# Side-chain requirements of a minibinder for a Bellilinea FeoA-like protein

The binder covered a patch of β-strands and loops, bordered by a helix, on the ferrous iron transporter FeoA-like domain-containing protein from Bellilinea. This surface mixed aromatic and aliphatic side chains with glutamates and glutamines. The 64-residue starting design met it with an N-terminal loop, a short strand and its second helix. All structures and outcomes described here were computed from a model and remain unverified by experiment.

Target sequence: MFHHRKRQRCARGYEANDHCLALCQVAPGREVKIREMERLHPPFRRHLHAYGLLPGRCIRVITQQPVTIIQVEQMELAFEKSVAEGILVEPVNE

Starting binder sequence: SNAPPLGPIRAGLSIAELEQAIRDFQRFLREYPGPEFRERRAAARYFIRKAKRMLEEQKREEAQ

Folding the sequences together gives this model.
Amino acid sequence: MFHHRKRQRCARGYEANDHCLALCQVAPGREVKIREMERLHPPFRRHLHAYGLLPGRCIRVITQQPVTIIQVEQMELAFEKSVAEGILVEPVNE
Amino acid sequence: SNAPPLGPIRAGLSIAELEQAIRDFQRFLREYPGPEFRERRAAARYFIRKAKRMLEEQKREEAQ
């Protein structure tokens, strides 16, 4: 479903410059903006939408160990690596 | 897999809600020992620690 997208989504080595990173690649402490979540299974994407995880939302990565943990507003959420790989993010202009 | 994330833990949870969250995460640890759940168990342990810190703070605040 997203096979054509992989060549269009910063698949080269220019992730910071291409405005496209997987959430699992973000250094702890950084804020990022969710760009898309279309690789995720639709029912699961809807669950995340209910927590306010939507394209355009700014989130902060707390840690990548033991798993990816983020803060969104006053909530913390944890993601398995496979999920964090399916959330594409971009730098924020704060 | 595409299972929902473990969490959330949010500010403002009551003592009862924190206790319930801890019980839920502890139950997950008991019921899902397989290697395929290793990441989820690690997340559950993280959230148990966080919830216990929050619970202790809430109890101190209510004792005052």

Each trial made one or more swaps in the working design, the best binder up to that point, and was compared with it.

Trial 1. Ala3Val/Leu6Phe/Glu39Leu altered both loop and helix. Binder Ala3 had grazed target Phe44, and binder Leu6 had shared a backbone hydrogen bond with target Ala78. Binder Glu39 had lain against target Val67 and Glu80 and bonded to the backbone of target Lys81. The variant's predicted engagement with the target faded sharply. It could not be placed reliably, and no single swap could be blamed.

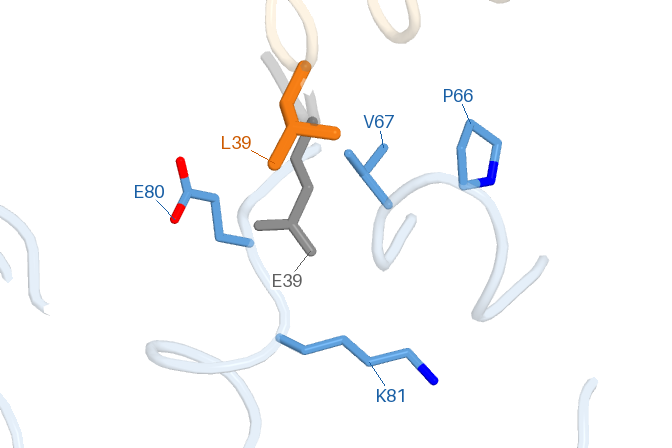
Glu39Leu, with the old side chain in gray, the new one in orange, and target Pro66, Val67, Glu80 and Lys81 in blue. These views use one predicted model apiece and draw its polar contacts as dashes; the discussion ignores those that don't recur across predictions.

Trial 2. Ala3Pro replaced the loop alanine that brushed target Phe44. What it produced was essentially unaltered predicted binding. Proline kept that faint touch, and binder Pro5 gained contact with target His47, suggesting that the loop tolerated a stiffer backbone without profiting from it.

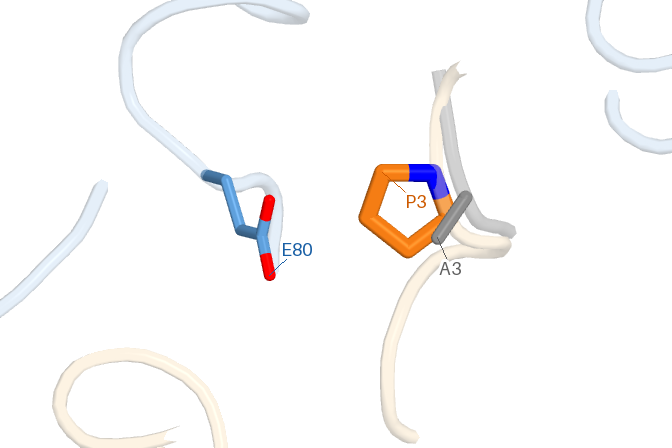
Ala3Pro, shown with target Glu80.

Trial 3. Ser1Leu put a hydrophobic residue at the N-terminus, where serine had lightly touched target Glu80 and Val83. Following the swap, the target was expected to be bound about as well as by the working design. Leucine found no lasting partner, perhaps because the chain end was mobile.

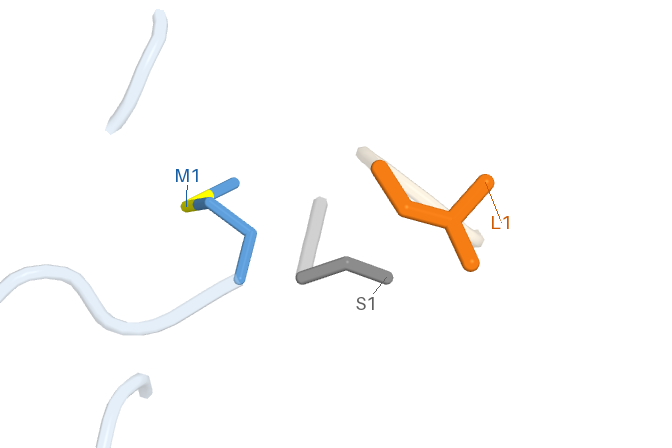
Ser1Leu and target Met1, with the old binder laid onto the new pose.

Trial 4. Glu39Asn replaced the glutamate that bonded to the backbone of target Lys81 while lying near the like charge of target Glu80. Adding it to the binder was predicted to make binding much weaker. No dependable complex emerged. Any relief of repulsion was apparently outweighed, possibly because the shorter, neutral side chain reproduced neither glutamate's packing nor its hydrogen bond.

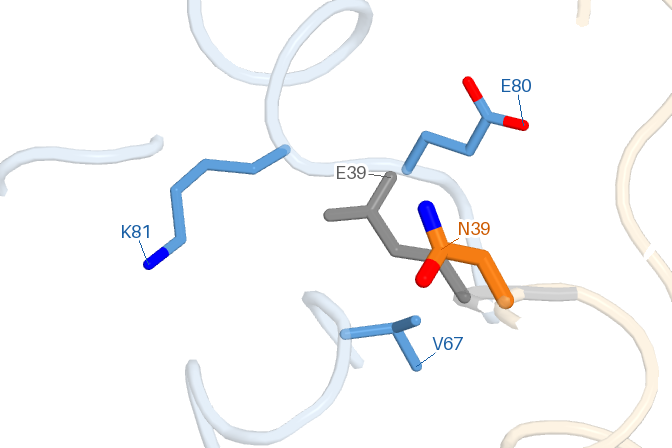
Glu39Asn, shown with target Val67, Glu80 and Lys81.

Trial 5. Tyr46Thr removed a ring that had rested against target Ile69 and hydrogen-bonded through its hydroxyl to target Glu76. Engineered into the working design, it greatly loosened modelled binding. The binder's placement became uncertain. Threonine also carries a hydroxyl, but was probably too short to reach either partner, and it suits helices less well.

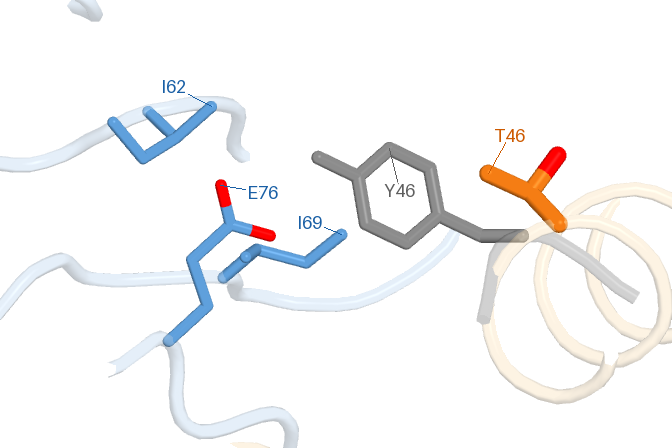
Tyr46Thr, shown with target Ile62, Ile69 and Glu76.

Trial 6. Ala3Tyr/Pro4Val/Arg10Phe changed residues that had, respectively, grazed target Phe44 and leaned on target His47 and Met75. When introduced together, the swaps severely impaired predicted binding. The model settled on no reliable arrangement, so contacts could not show which swap was responsible.

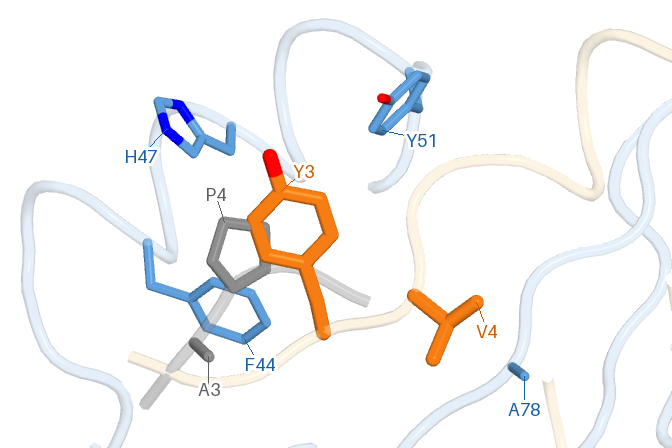
Pro4Val and Ala3Tyr with target Phe44, His47, Tyr51 and Ala78, the variant laid onto the earlier design's pose.

Trial 7. Pro8Leu replaced a strand proline nestled against target Tyr51, Met75 and Leu77. The variant's predicted engagement intensified greatly, and it became the working design. Leucine touched target Tyr51 and Leu77. Binder Pro4 gained a hydrogen bond from its backbone to target His47 and contacts with target Leu48 and Val83, while binder Pro5 left target Phe44 and Leu48. Leucine supplies the backbone NH that proline lacks, so it plausibly suited pairing with the target's strand better while remaining hydrophobic.

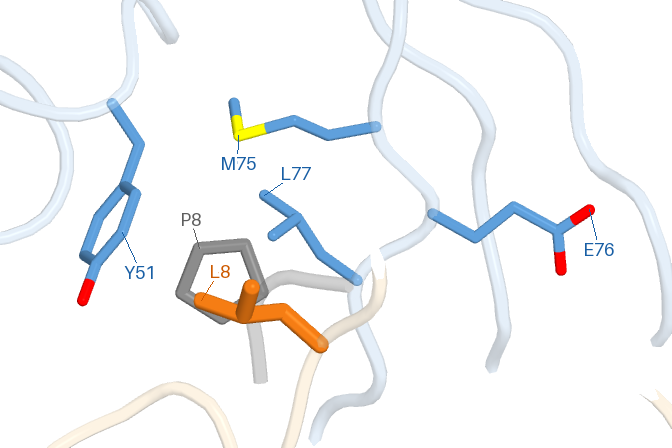
Pro8Leu, shown with target Tyr51, Met75, Glu76 and Leu77.

Trial 8. Gly7Ile/Glu39Lys/Lys50Asn involved a glycine backbone-bonded to target Ala78, the glutamate beside target Glu80 and Lys81, and a lysine salt-bridged to target Glu76. Afterwards, the target was expected to be bound far worse than by the working design. No trustworthy pose was found, although lysine at binder position 39 might have complemented target Glu80. Crowding of the strand and loss of polar bonds were both possible causes.

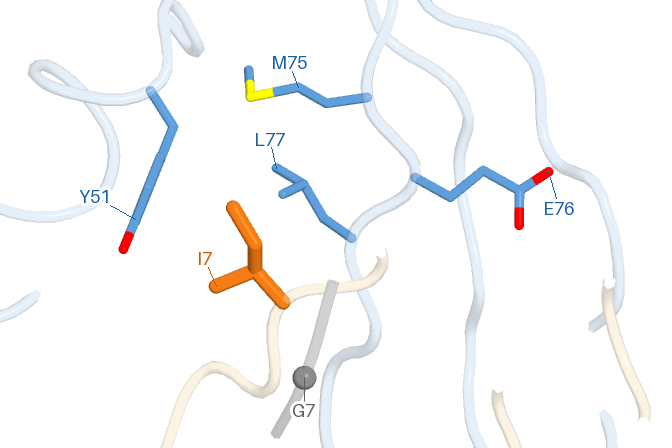
Gly7Ile, shown with target Tyr51, Met75, Glu76 and Leu77.

Trial 9. Ala3Pro/Ala11Glu/Phe28Glu replaced the alanine near target Phe44, an alanine backbone-bonded to target Gln74, and a first-helix phenylalanine with no persistent target contact. What the swaps produced was tighter predicted binding, and all three entered the working design. Binder Pro3 only grazed target Phe44, binder Glu11 only grazed target Gln74, and binder Glu28 found no partner. Binder Pro5 returned to target Phe44 and Leu48 as binder Pro4 withdrew. These shifts did not clearly explain the gain.

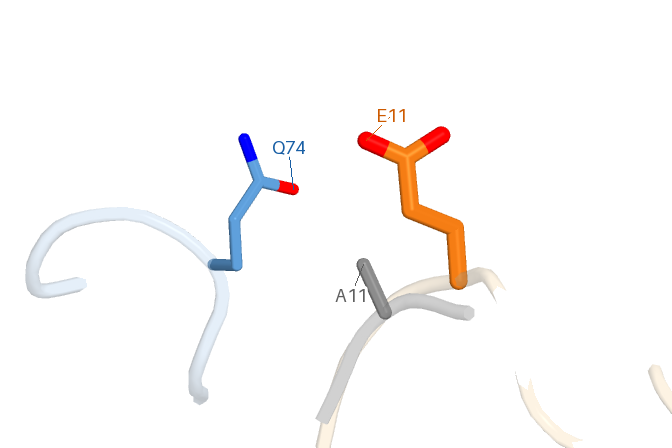
Ala11Glu, shown with target Gln74.

Trial 10. Pro5Arg/Leu6Asn/Ala42Asn made three positions polar. The proline had sat among target Phe44, Leu48, Tyr51 and Phe79, the leucine had paired with the backbone of target Ala78, and the alanine had touched target Pro66. Adding the swaps was predicted to make binding much weaker. Arginine merely skimmed target Ala78, binder Asn6 traded the backbone bond for contact with target Phe79, and binder Asn42 still met target Pro66. Vacating the hydrophobic patch was a plausible cause, though it was not isolated.

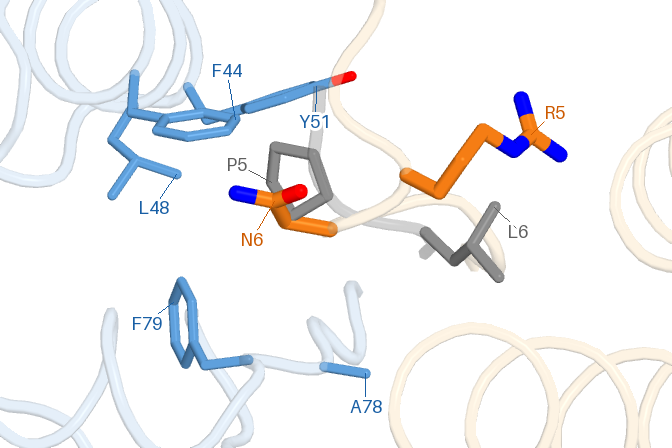
Pro5Arg and Leu6Asn, shown with target Phe44, Leu48, Tyr51, Ala78 and Phe79.

Trial 11. Phe47Arg placed a positive charge where a ring had covered target Glu76, Leu77 and Ala78. Engineered into the working design, it loosened modelled binding drastically. The complex was no longer well defined. This stretch of strand seemed to prefer a broad nonpolar face to a potential charge partner for its glutamate.

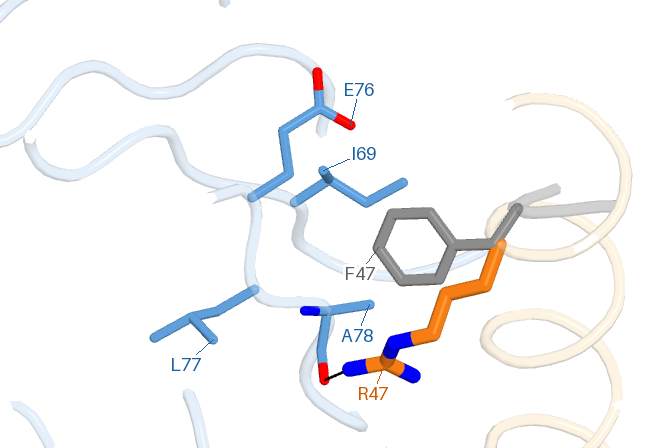
Phe47Arg, shown with target Ile69, Glu76, Leu77 and Ala78.

Trial 12. Leu8Tyr/Arg10Met/Tyr46Leu changed residues that held target Glu76 by a backbone hydrogen bond, a salt bridge and a side-chain hydrogen bond, respectively. When introduced, the swaps heavily impaired predicted binding. The variant had no convincing position on the target. Methionine and leucine could not supply the former polar side-chain bonds, which may have mattered, but the added bulk in the strand could also have contributed.

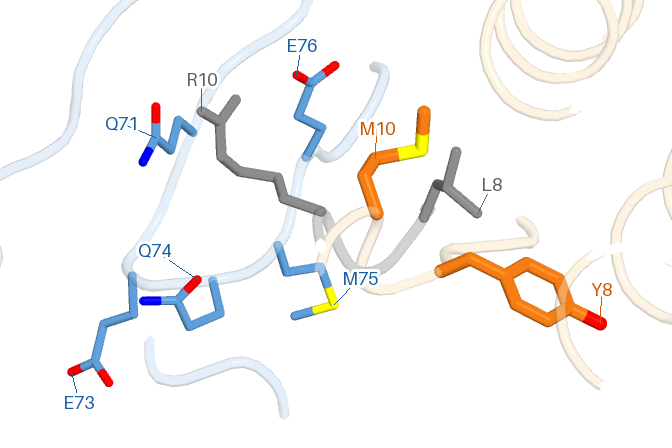
Arg10Met and Leu8Tyr with target Gln71, Glu73, Gln74, Met75 and Glu76, the variant laid onto the earlier design's pose.

Trial 13. Leu13Asp added a charge at a loop position that made no sustained target contact. The variant's predicted engagement remained about steady, and the swap was not kept. Aspartate likewise found no partner. The N-terminal loop exchanged some contacts around target Phe44, apparently for others of similar value.

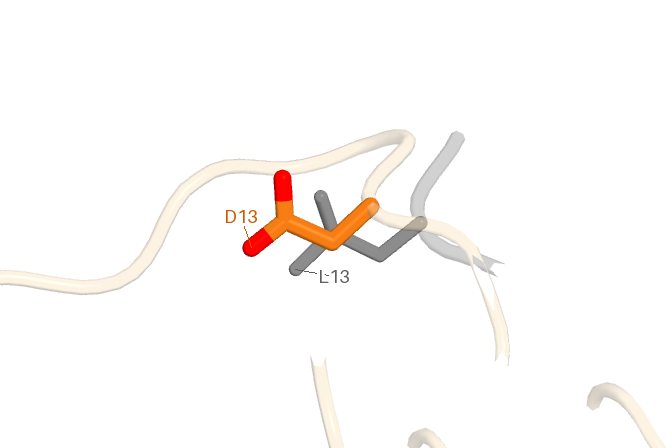
Leu13Asp, with no target residue near enough to be drawn.

Trial 14. Glu39Phe substituted a ring for the glutamate that touched target Val67 and Glu80 and bonded to the backbone of target Lys81. Following the swap, the target was expected to be bound worse than by the working design. Phenylalanine retained the packing but lost the hydrogen bond. Since asparagine had cost more, albeit in an earlier design, both reach and hydrogen bonding probably counted here.

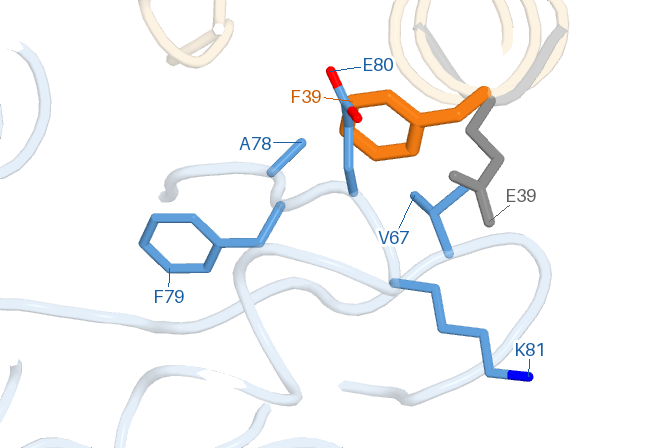
Glu39Phe, shown with target Val67, Ala78, Phe79, Glu80 and Lys81.

Trial 15. Ile9Val/Glu39Asp/Phe47Leu trimmed an isoleucine in faint contact with target Gln74 and Met75, the glutamate bonded to target Lys81, and the ring over target Glu76 to Ala78. Adding the swaps made computed binding weaker. Valine and aspartate preserved their predecessors' contacts, whereas leucine only brushed target Ala78. This pointed toward the lost ring, without clearing the other swaps.

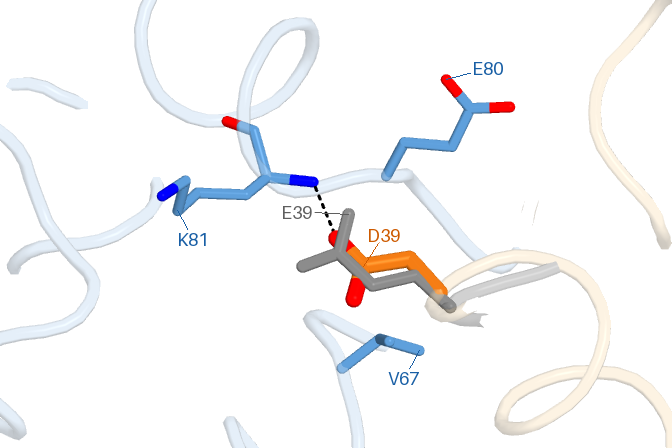
Glu39Asp, shown with target Val67, Glu80 and Lys81.

Trial 16. Leu6Arg/Gly7Asp/Glu39Asp changed the leucine backbone-paired with target Ala78, the glycine now grazing target Glu76 and Leu77, and again the glutamate bonded to target Lys81. Built into the working design, the swaps greatly loosened predicted binding. Binder Arg6 and Asp39 kept the earlier bonds, and binder Asp7 met target Tyr51. The contacts offered no clear explanation, although a new carboxylate beside a partly hydrophobic, partly acidic surface may have been costly.

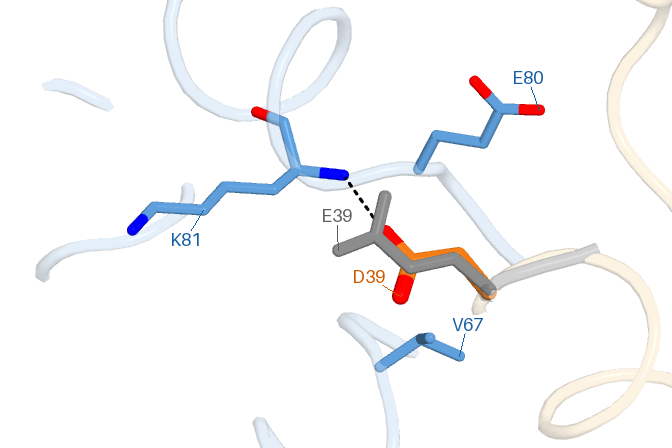
Glu39Asp, drawn alongside target Val67, Glu80 and Lys81.

Trial 17. Phe47Gly deleted the side chain lying across target Glu76, Leu77 and Ala78. When introduced, it severely impaired modelled binding. Glycine made no stable contact, and backbone bonds were lost between binder Leu8 and target Glu76 and between binder Arg10 and target Gln74. The ring therefore seemed to help seat the binder's strand as well, and glycine may also have destabilized the helix.

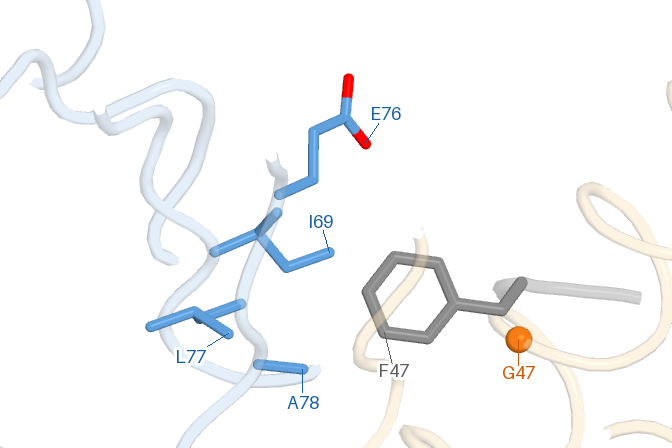
Phe47Gly, shown with target Ile69, Glu76, Leu77 and Ala78.

Trial 18. Pro3Ala restored the original residue where proline lightly touched target Phe44. The variant's predicted engagement stayed about level, and the working design kept its proline. Alanine met target His47, and binder Pro4 replaced binder Pro5 against target Phe44 and Leu48. Together with trial 2, this suggested that the gain in trial 9 came from Ala11Glu, Phe28Glu or both.

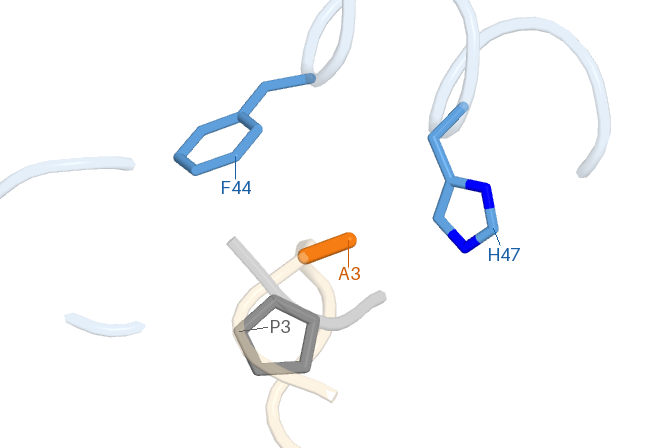
Pro3Ala, shown with target Phe44 and His47.

Trial 19. Arg10Tyr replaced an arginine that lay along target Gln71 and Met75, paired with the backbone of target Gln74 and formed a salt bridge with target Glu76. What it produced was far weaker predicted binding. The binder could not be positioned with confidence. Arginine's charge and flexible reach were probably important, consistent with the combined swaps that had put phenylalanine or methionine here.

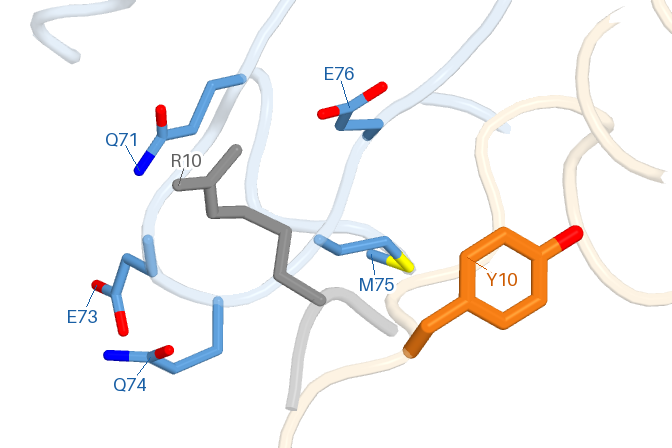
Arg10Tyr with target Gln71, Glu73, Gln74, Met75 and Glu76, the variant laid onto the earlier design's pose.

The best design overall was the one from trial 9. It carried Ala3Pro/Pro8Leu/Ala11Glu/Phe28Glu and was predicted to bind far better than the starting design.

Final binder sequence: SNPPPLGLIREGLSIAELEQAIRDFQRELREYPGPEFRERRAAARYFIRKAKRMLEEQKREEAQ

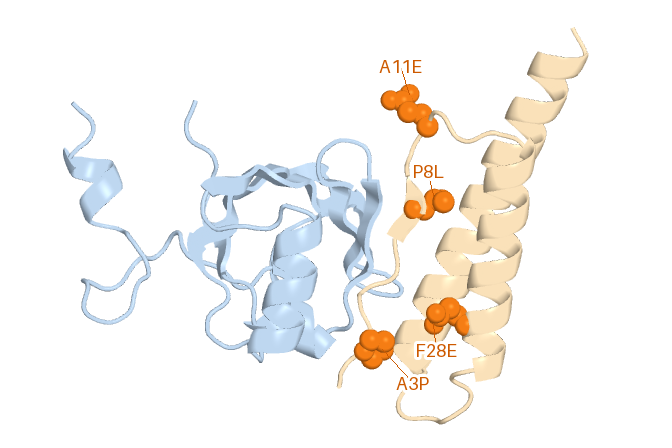
The final complex, with the target in pale blue, the binder in pale orange, and the side chains that differ from the start as orange spheres.

Taken together, the predictions favored a binder that paired its backbone with the target's, through binder Leu6, Leu8 and Arg10 opposite target Ala78, Glu76 and Gln74. Leucine in place of proline at binder position 8 was the only single swap to improve predicted binding, plausibly by enabling that pairing. Beside the strand, a nonpolar residue, binder Pro4 or Pro5, covered target Phe44 and Leu48. The favored design also surrounded target Glu76 with positive charges from binder Arg10 and Lys50 and a hydroxyl from binder Tyr46, although the lysine was never tested alone.

On the binder's second helix, the predictions favored tyrosine at position 46, phenylalanine at 47, and glutamate at 39, which reached the backbone of target Lys81 despite the like charge nearby. Binder positions 1, 3 and 13 tolerated the single swaps tried, and glutamates at 11 and 28 were favored as a pair for unresolved reasons. The changes to avoid, according to the model, were shrinking either aromatic anchor, putting a charge at binder position 47, and replacing binder Arg10 or Glu39 with neutral residues. With less certainty, because they occurred only in combinations, enlarging binder Gly7 and making binder positions 5 and 6 polar were also disfavored.